Q: One glutamate, just before a cysteine in a loop of the aldehyde-activating protein from Halomonas, stands out at the site this 70-residue minibinder covers. How does the binder meet it?

The target: MSNGPYMRGECQCGAVALLVTGSALAGDEKSGLIWWRQQDLQLAQGELLERDLGDRTIASCAECGQQVWMIFPGRDDIETPLALWPFD

The starting binder: SEERVREFKAFLGEETFDQALEIARKTKGKILGKNIFSLLESKGFDMKSERNFAQWQKIVAYLREVRAAQ

Co-folded model of the target and the binder:
């Protein structure tokens, strides 16, 4: 796990927290999404429910169901909602 | 409301709905969602289904209201 500078994101109910180090790869305010390198993001708190849909895996908070990330096979990035993060 | 309860009973069946209520009464903290999710899996619900996942969210939100009103 990386121990450098980090940013903490939470789901709406606060049960799940993610930590990320480093800069985002991309962001899109219209879709409300931001992408990170998979290796830079980790689950810091709480439990996830993962749904493997074949062409993607969705992780959601095990308490409130808010989607916290999506992963596509063969890609090394990870998609998260902008709403998780404390951006101004 | 009676309409939401009727909907949840139609989706779950009476026995499973009663089990979900009991789980809510016994569960403290932020593990209710996981406990209900496990119950649904144990009853054979396909939780990869968006429809079933959405119903789980609604049921958990309702059960959190019930627990909070105690």
């Amino acid at each position: 796990m990386s121990n450098g500078p980090y940013m903490r994101g939470e789901c709406q109910c606060g049960a799940v927290a993610l930590l990320v180090t480093g800069s985002a790869l991309a962001g899109d305010e219209k879709s409300g999404l931001i992408w990170w390198r998979q290796q830079d993001l980790q689950l810091a708190q709480g439990e996830l429910l993962e749904r493997d849909l074949g062409d993607r895996t969705i992780a959601s908070c095990a308490e409130c169901g808010q989607q916290v990330w999506m992963i596509f096979p063969g890609r090394d990035d990870i998609e998260t909602p902008l709403a998780l993060w404390p951006f101004d | 409301s009676e309409e939401r309860v009727r909907e949840f009973k139609a989706f779950l069946g009476e026995e499973t709905f009663d089990q979900a209520l009991e789980i809510a009464r016994k569960t403290k903290g932020k593990i209710l969602g996981k406990n209900i999710f496990s119950l649904l899996e144990s009853k054979g619900f396909d939780m990869k289904s968006e429809r079933n996942f959405a119903q789980w969210q609604k049921i958990v939100a309702y059960l959190r209201e019930v627990r909070a009103a105690q």

A: All structures and effects on binding here are computed predictions, with no assay behind them. Target Glu63 takes hydrogen bonds from the backbone at the start of the binder's helix 3 and forms a salt bridge with helix 4. Nearby, binder aromatics lie against the target's strand residues Leu49 and Arg51.

Q: In the binder, Leu32 in helix 3 gives a backbone hydrogen bond to target Glu63, and Arg64 in helix 4 makes that salt bridge. Does the L32K, R64F mutant show enhanced predicted affinity over the start?

A: No, greatly diminished, and it has no reliable pose. Phenylalanine cannot pair with a carboxylate, which may matter, but the two mutations are not separated.

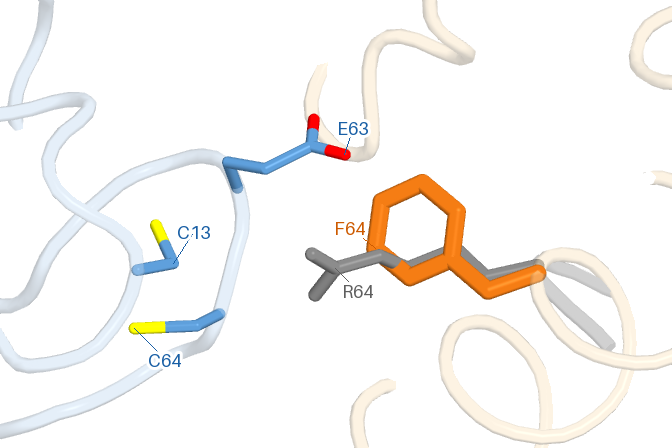
R64F is laid onto the earlier pose, with the old side chain gray, the new one orange, and target Cys13, Glu63 and Cys64 blue. Each close-up shows one of several predicted models, with close polar atoms joined by dashes; the description keeps to bonds found in a majority of the models.

Q: Binder Gln57, in helix 4, hydrogen-bonds to the backbone of target Cys64 and rests against Gly65. Does Q57L, together with L32M, hurt or help?

A: It hurts predicted binding badly, leaving the placement uncertain. Leucine has no amide to offer the target backbone, though Met32 may share the blame.

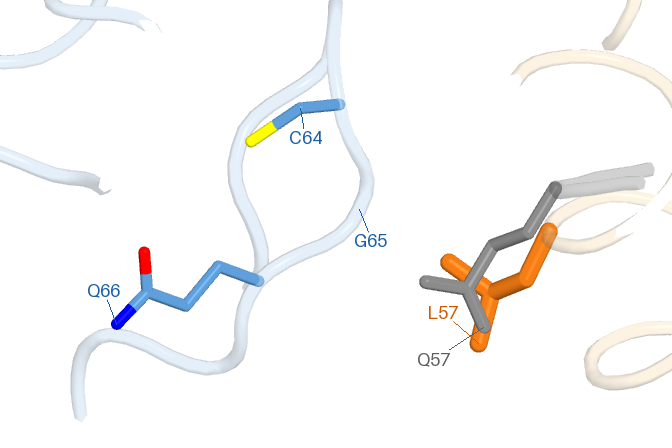
Q57L is shown with target Cys64, Gly65 and Gln66.

Q: Binder Glu50, in helix 4, forms a salt bridge with target Arg51. Will E50Y plus L32H let the binder engage more strongly?

A: No, far less strongly in the prediction, with no trustworthy docking. The lost charge pair and a polar ring at position 32 are both plausible causes.

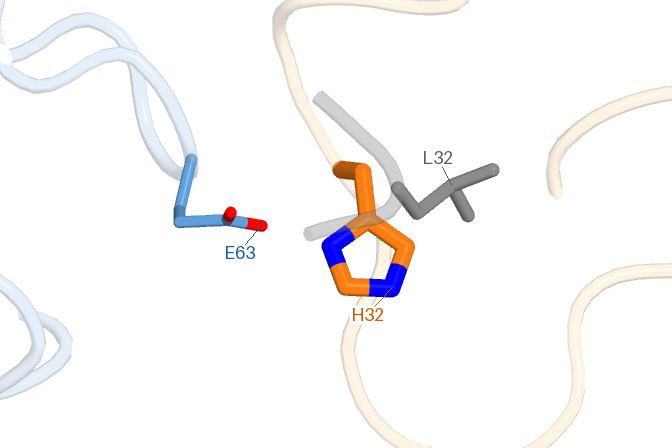
L32H is shown beside target Glu63.

Q: Binder Lys34, in helix 3, lies against target Glu47, pairs with its charge, and shares a backbone hydrogen bond with target Ala62. Does K34H enhance affinity?

A: No, predicted affinity is diminished, and the binding mode is unresolved. Histidine, shorter and mostly neutral, probably cannot reproduce lysine's fit.

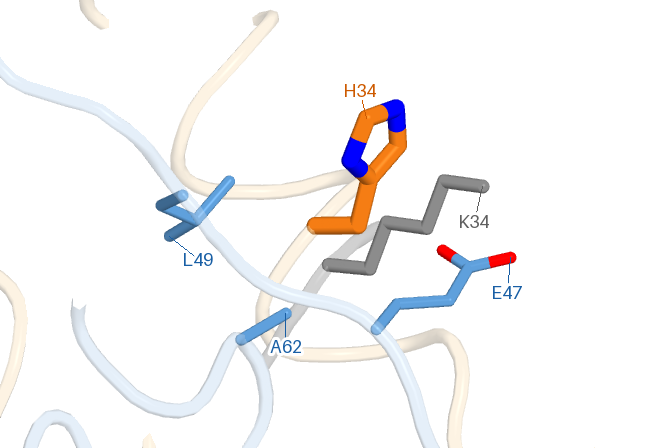
K34H appears with target Glu47, Leu49 and Ala62.

Q: Binder Phe53, in helix 4, covers target Arg51, Ser60 and Gly65. Say whether F53M with E50R hurts or helps.

A: The pair is predicted to hurt severely, and no dependable complex emerges. Arginine could repel target Arg51, while methionine gives up a flat packing face; either might be responsible.

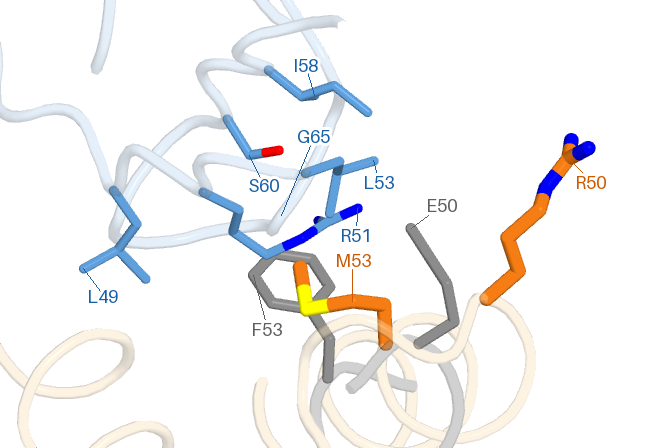
F53M and E50R appear with target Leu49, Arg51, Leu53, Ile58, Ser60 and Gly65.

Q: Binder Phe37, in helix 3, leans on target Leu49. Will F37M with L32I tighten the interaction?

A: No, it is expected to weaken, and the contacts cannot be read with confidence. Both replacements are hydrophobic, suggesting that shape matters at one or both positions.

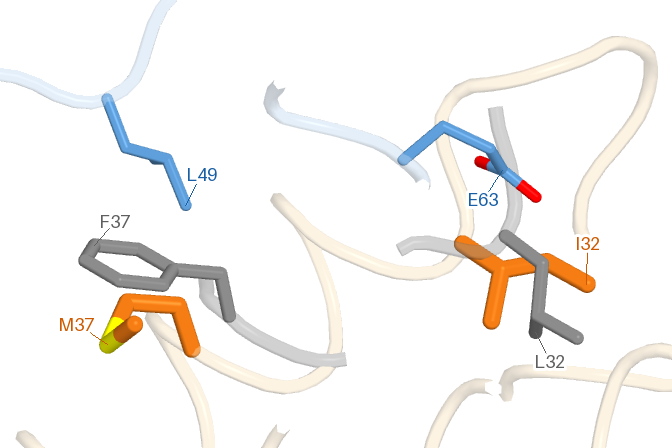
L32I and F37M are drawn with target Leu49 and Glu63.

Q: Q57W alone replaces the glutamine that reaches target Cys64 and Gly65. Is affinity enhanced?

A: No, computed affinity falls sharply, without a settled pose. The bulky indole may crowd the target loop. Like the Q57L mutant, this is consistent with a preference for a slimmer polar residue.

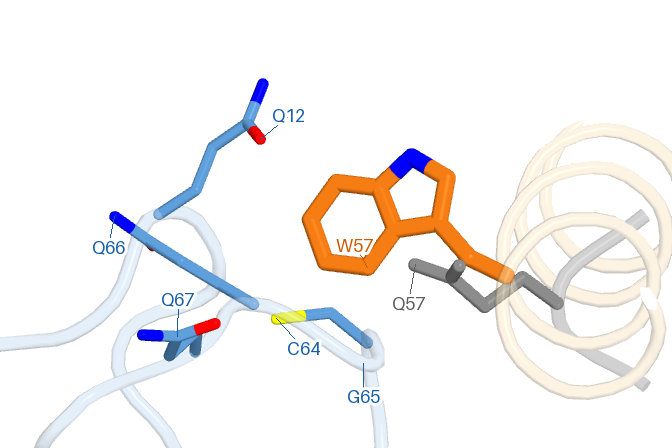
Q57W is drawn with target Gln12, Cys64, Gly65, Gln66 and Gln67.

Q: In the binder's loops, Ile31 grazes target Glu63, and Lys48 brushes target Arg51, Asp52 and Leu53. Do I31L and K48A together hurt or help?

A: They help predicted binding, and this mutant becomes the current lead. Both new residues keep the same faint contacts. Binder Arg64 now also rests on target Glu63, while binder Lys30 loses target Cys13 and Ala15, and binder Gly33 loses its hydrogen bond to Glu63. These shifts do not explain the gain, and neither mutation can be credited alone.

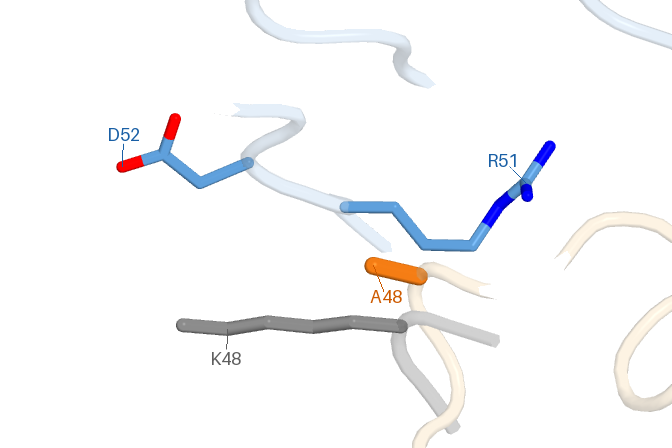
K48A is shown near target Arg51 and Asp52.

Q: Binder Lys30, in a loop, lies against target Glu63. Will K30H engage the target more strongly than the current lead?

A: No, less strongly, as modelled. His30 only skims Glu63. A long, positive side chain may better suit this acidic neighbour.

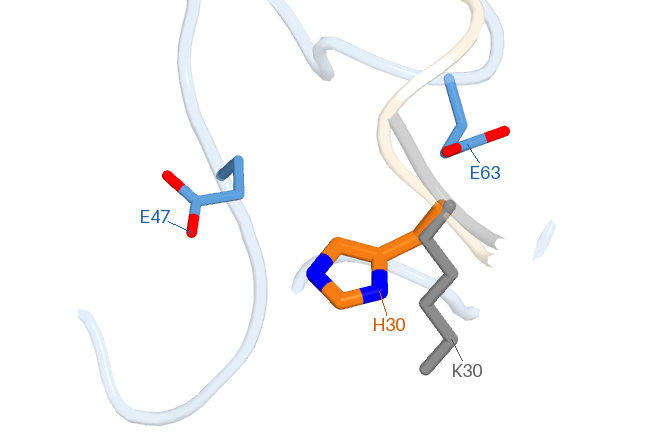
K30H is shown with target Glu47 and Glu63.

Q: In the current lead, Phe37 contacts target Leu49 and Arg51. Does F37I show enhanced affinity?

A: No, it is predicted to be diminished. Ile37 touches target Leu49 and Ala62 but not Arg51, and binder Trp56 loses Leu49. Hydrogen bonds appear from binder Lys30 to the target's Cys13 backbone, and from the binder's Leu32 and Gly33 backbone to Glu63, but apparently cannot make up for the ring's packing.

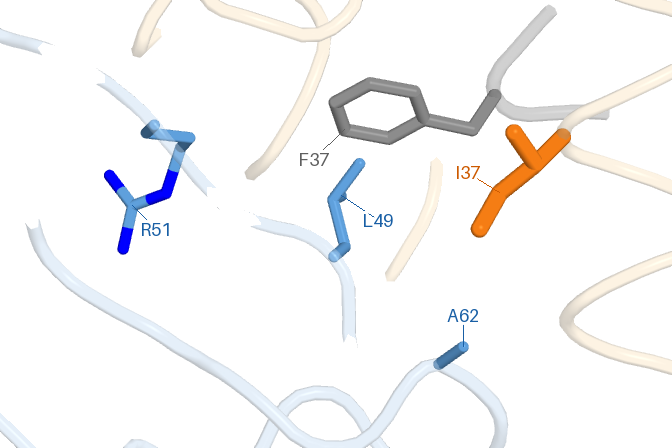
F37I appears with target Leu49, Arg51 and Ala62.

Q: Binder Ala48 only brushes target Arg51, Asp52 and Leu53. Does A48N, combined with K30H, hurt or help?

A: It hurts in the prediction. Asn48 hydrogen-bonds to the backbone of target Asp52, while His30 makes glancing contact with target Cys13, Ala15 and Glu63. Since K30H is unfavorable alone, the new bond seems insufficient to rescue it.

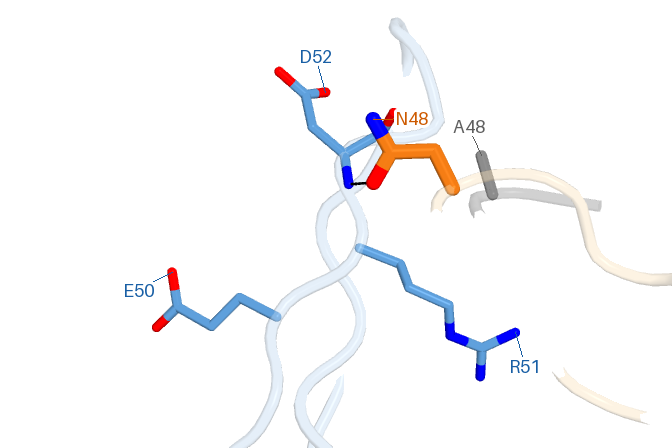
A48N appears with target Glu50, Arg51 and Asp52.

Q: Will F37R, replacing the ring over target Leu49 and Arg51, give stronger engagement?

A: No, much weaker modelled engagement, with no credible placement. A positive charge is probably unwelcome between a leucine and another arginine. Isoleucine costs less here, perhaps because it stays hydrophobic.

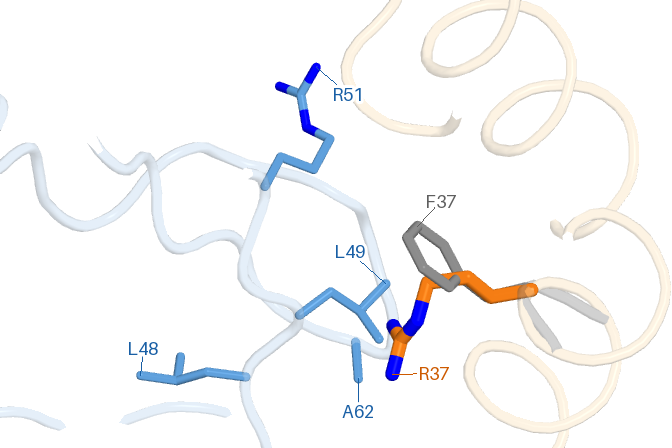
F37R is laid onto the earlier pose beside target Leu48, Leu49, Arg51 and Ala62.

Q: The binder has its own Arg51, in helix 4, with no consistent target contact. Does R51E with K30H enhance affinity?

A: No, expected affinity is diminished. Binder Glu51 finds no lasting partner either. His30 does sit against target Glu63 this time, so lost contact alone cannot explain all the K30H mutants; lost charge remains plausible.

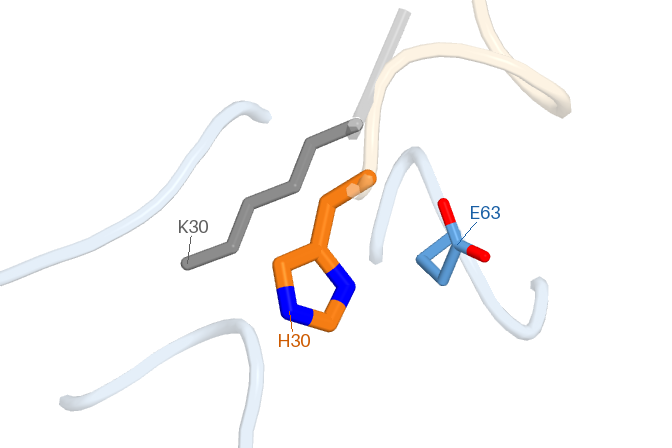
K30H is drawn beside target Glu63.

Q: Binder Trp56, in helix 4, spans target Leu49, Ala62 and Gly65. Say whether W56F hurts or helps.

A: It helps predicted binding greatly, and joins I31L and K48A in the current lead. Phe56 keeps only Leu49. Binder Lys30 regains target Ala15, and binder Leu31 gains packing against target Glu47 and a backbone hydrogen bond to Glu63. Meanwhile, binder Phe53 leaves target Ser60 and Gly65, and binder Gln57 loses its bond to Cys64. The smaller ring may let the binder's loop settle closer around Glu63.

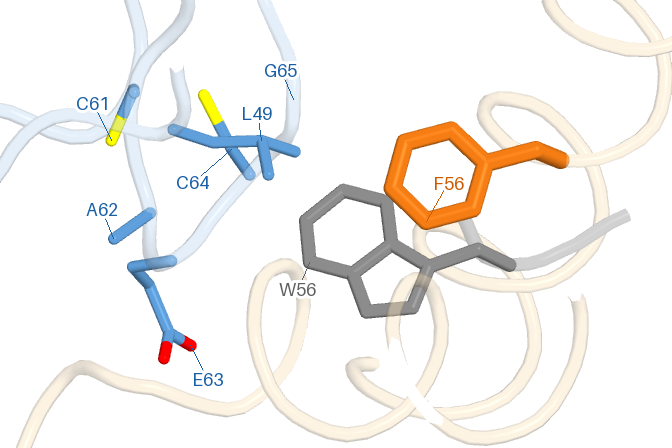
W56F is drawn with target Leu49, Cys61, Ala62, Glu63, Cys64 and Gly65.

Q: Binder Leu31 now meets target Glu47 and Glu63, and Gly33 in helix 3 bonds backbone to backbone with target Ala62 and Glu63. Will L31S with G33I engage more strongly?

A: No, far less strongly by prediction, and the pose becomes unreliable. Isoleucine may obstruct the close approach that glycine allows, although losing leucine's packing could also contribute.

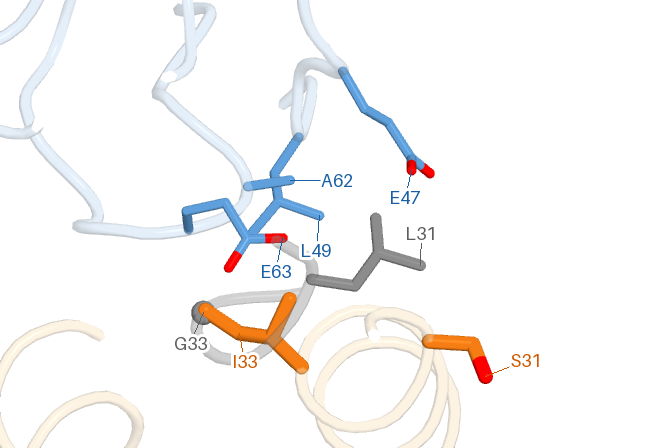
G33I and L31S are shown with target Glu47, Leu49, Ala62 and Glu63.

Q: Binder Leu32 reaches target Glu63 through its backbone. Does L32V show enhanced affinity over the current lead?

A: No, predicted affinity is comparable, so leucine stays. Val32 keeps the hydrogen bond, and both it and binder Arg64 gain packing against Glu63, while binder Arg67 loses its salt bridge there. A backbone contact can plausibly survive some side-chain changes. The earlier mutants at position 32 all carry another mutation, so they do not show that leucine is required.

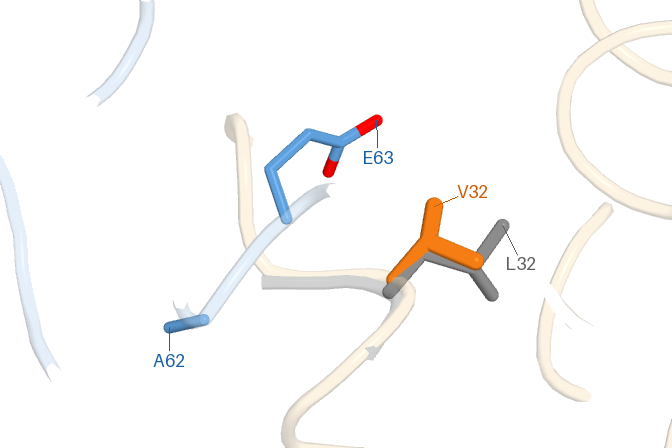
L32V is shown with target Ala62 and Glu63.

Q: In helix 4, binder Arg64 pairs with target Glu63 and touches Cys64, while binder Ala68 has no regular partner. Do R64Y and A68K hurt or help?

A: They hurt computed binding heavily, with no convincing arrangement. Both mutants with an aromatic at position 64 fare badly, which points toward the salt bridge, though neither isolates it.

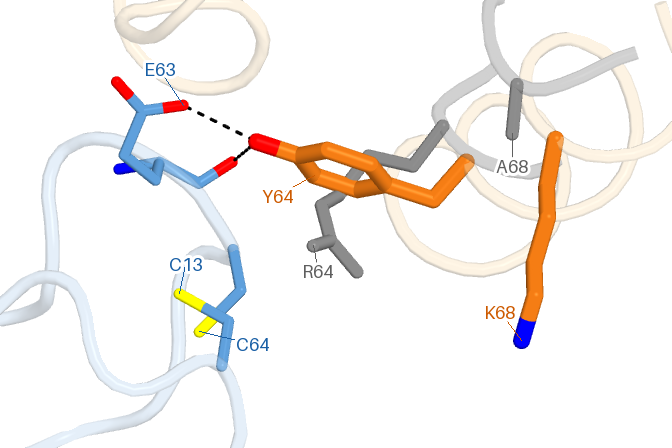
R64Y and A68K appear with target Cys13, Glu63 and Cys64.

Q: In the current lead, Lys34 rests on target Ala62 and shares a backbone hydrogen bond with it. Will K34I strengthen engagement?

A: No, it is predicted to be far weaker, with no well-defined complex. Isoleucine branches close to the backbone and may disturb that bond. With histidine also unfavorable, a flexible, positive side chain seems preferred, even though the starting salt bridge to target Glu47 is no longer evident.

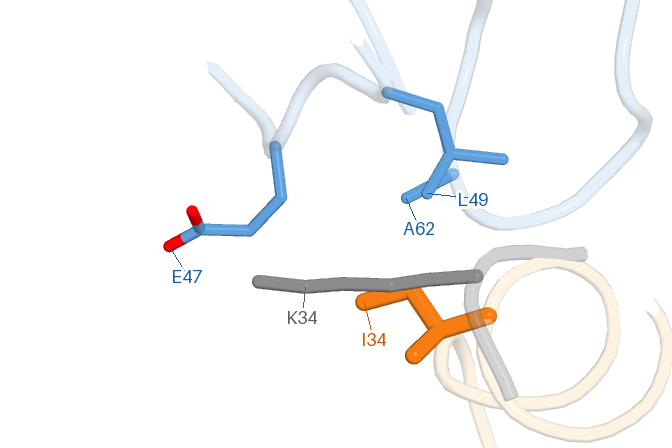
K34I appears with target Glu47, Leu49 and Ala62.

Q: Which design comes out best overall?

A: The one carrying I31L, K48A and W56F. It is predicted to bind far better than the start, with a confidently modelled interface.

Its sequence: SEERVREFKAFLGEETFDQALEIARKTKGKLLGKNIFSLLESKGFDMASERNFAQFQKIVAYLREVRAAQ

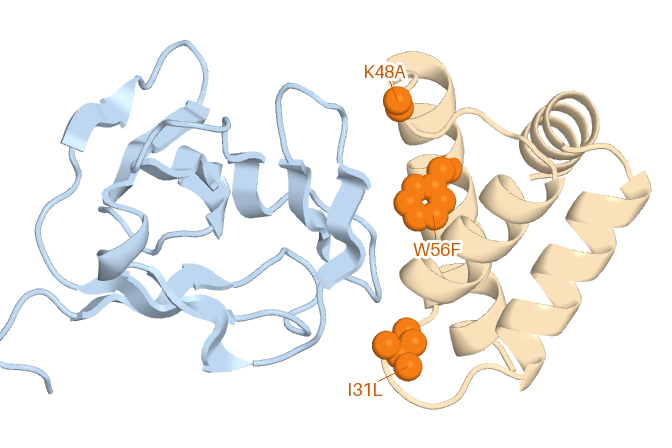
The whole final complex shows the target in pale blue and the binder in pale orange, with side chains that differ from the start as orange spheres.

Q: What does this target want from a binder?

A: The predictions favor a close backbone fit around target Ala62 and Glu63, supplied by binder residues 31 to 34. That means leucine at 31 against target Glu47, leucine or valine at 32, probably glycine at 33, and lysine at 34. Positive side chains surround Glu63: binder Lys30 lies against it, and Arg64 and Arg67 form salt bridges.

Over target Leu49 and Arg51, they favor phenylalanines at binder positions 37, 53 and 56, with the clearest evidence at 37 and 56. Binder Gln57 bonds to the backbone of target Gly65, binder Val60 covers target Cys64, and the backbone of binder Met47 bonds to target Arg51.

Single mutations argue against histidine at binder position 30, histidine or isoleucine at 34, isoleucine or arginine at 37, and tryptophan at 56 or 57. Paired mutations suggest caution about enlarging Gly33 or replacing the charges of binder Glu50 and Arg64. Extra hydrogen bonds do not guarantee better predicted binding, and a smaller ring can serve better than a larger one that touches more of the target.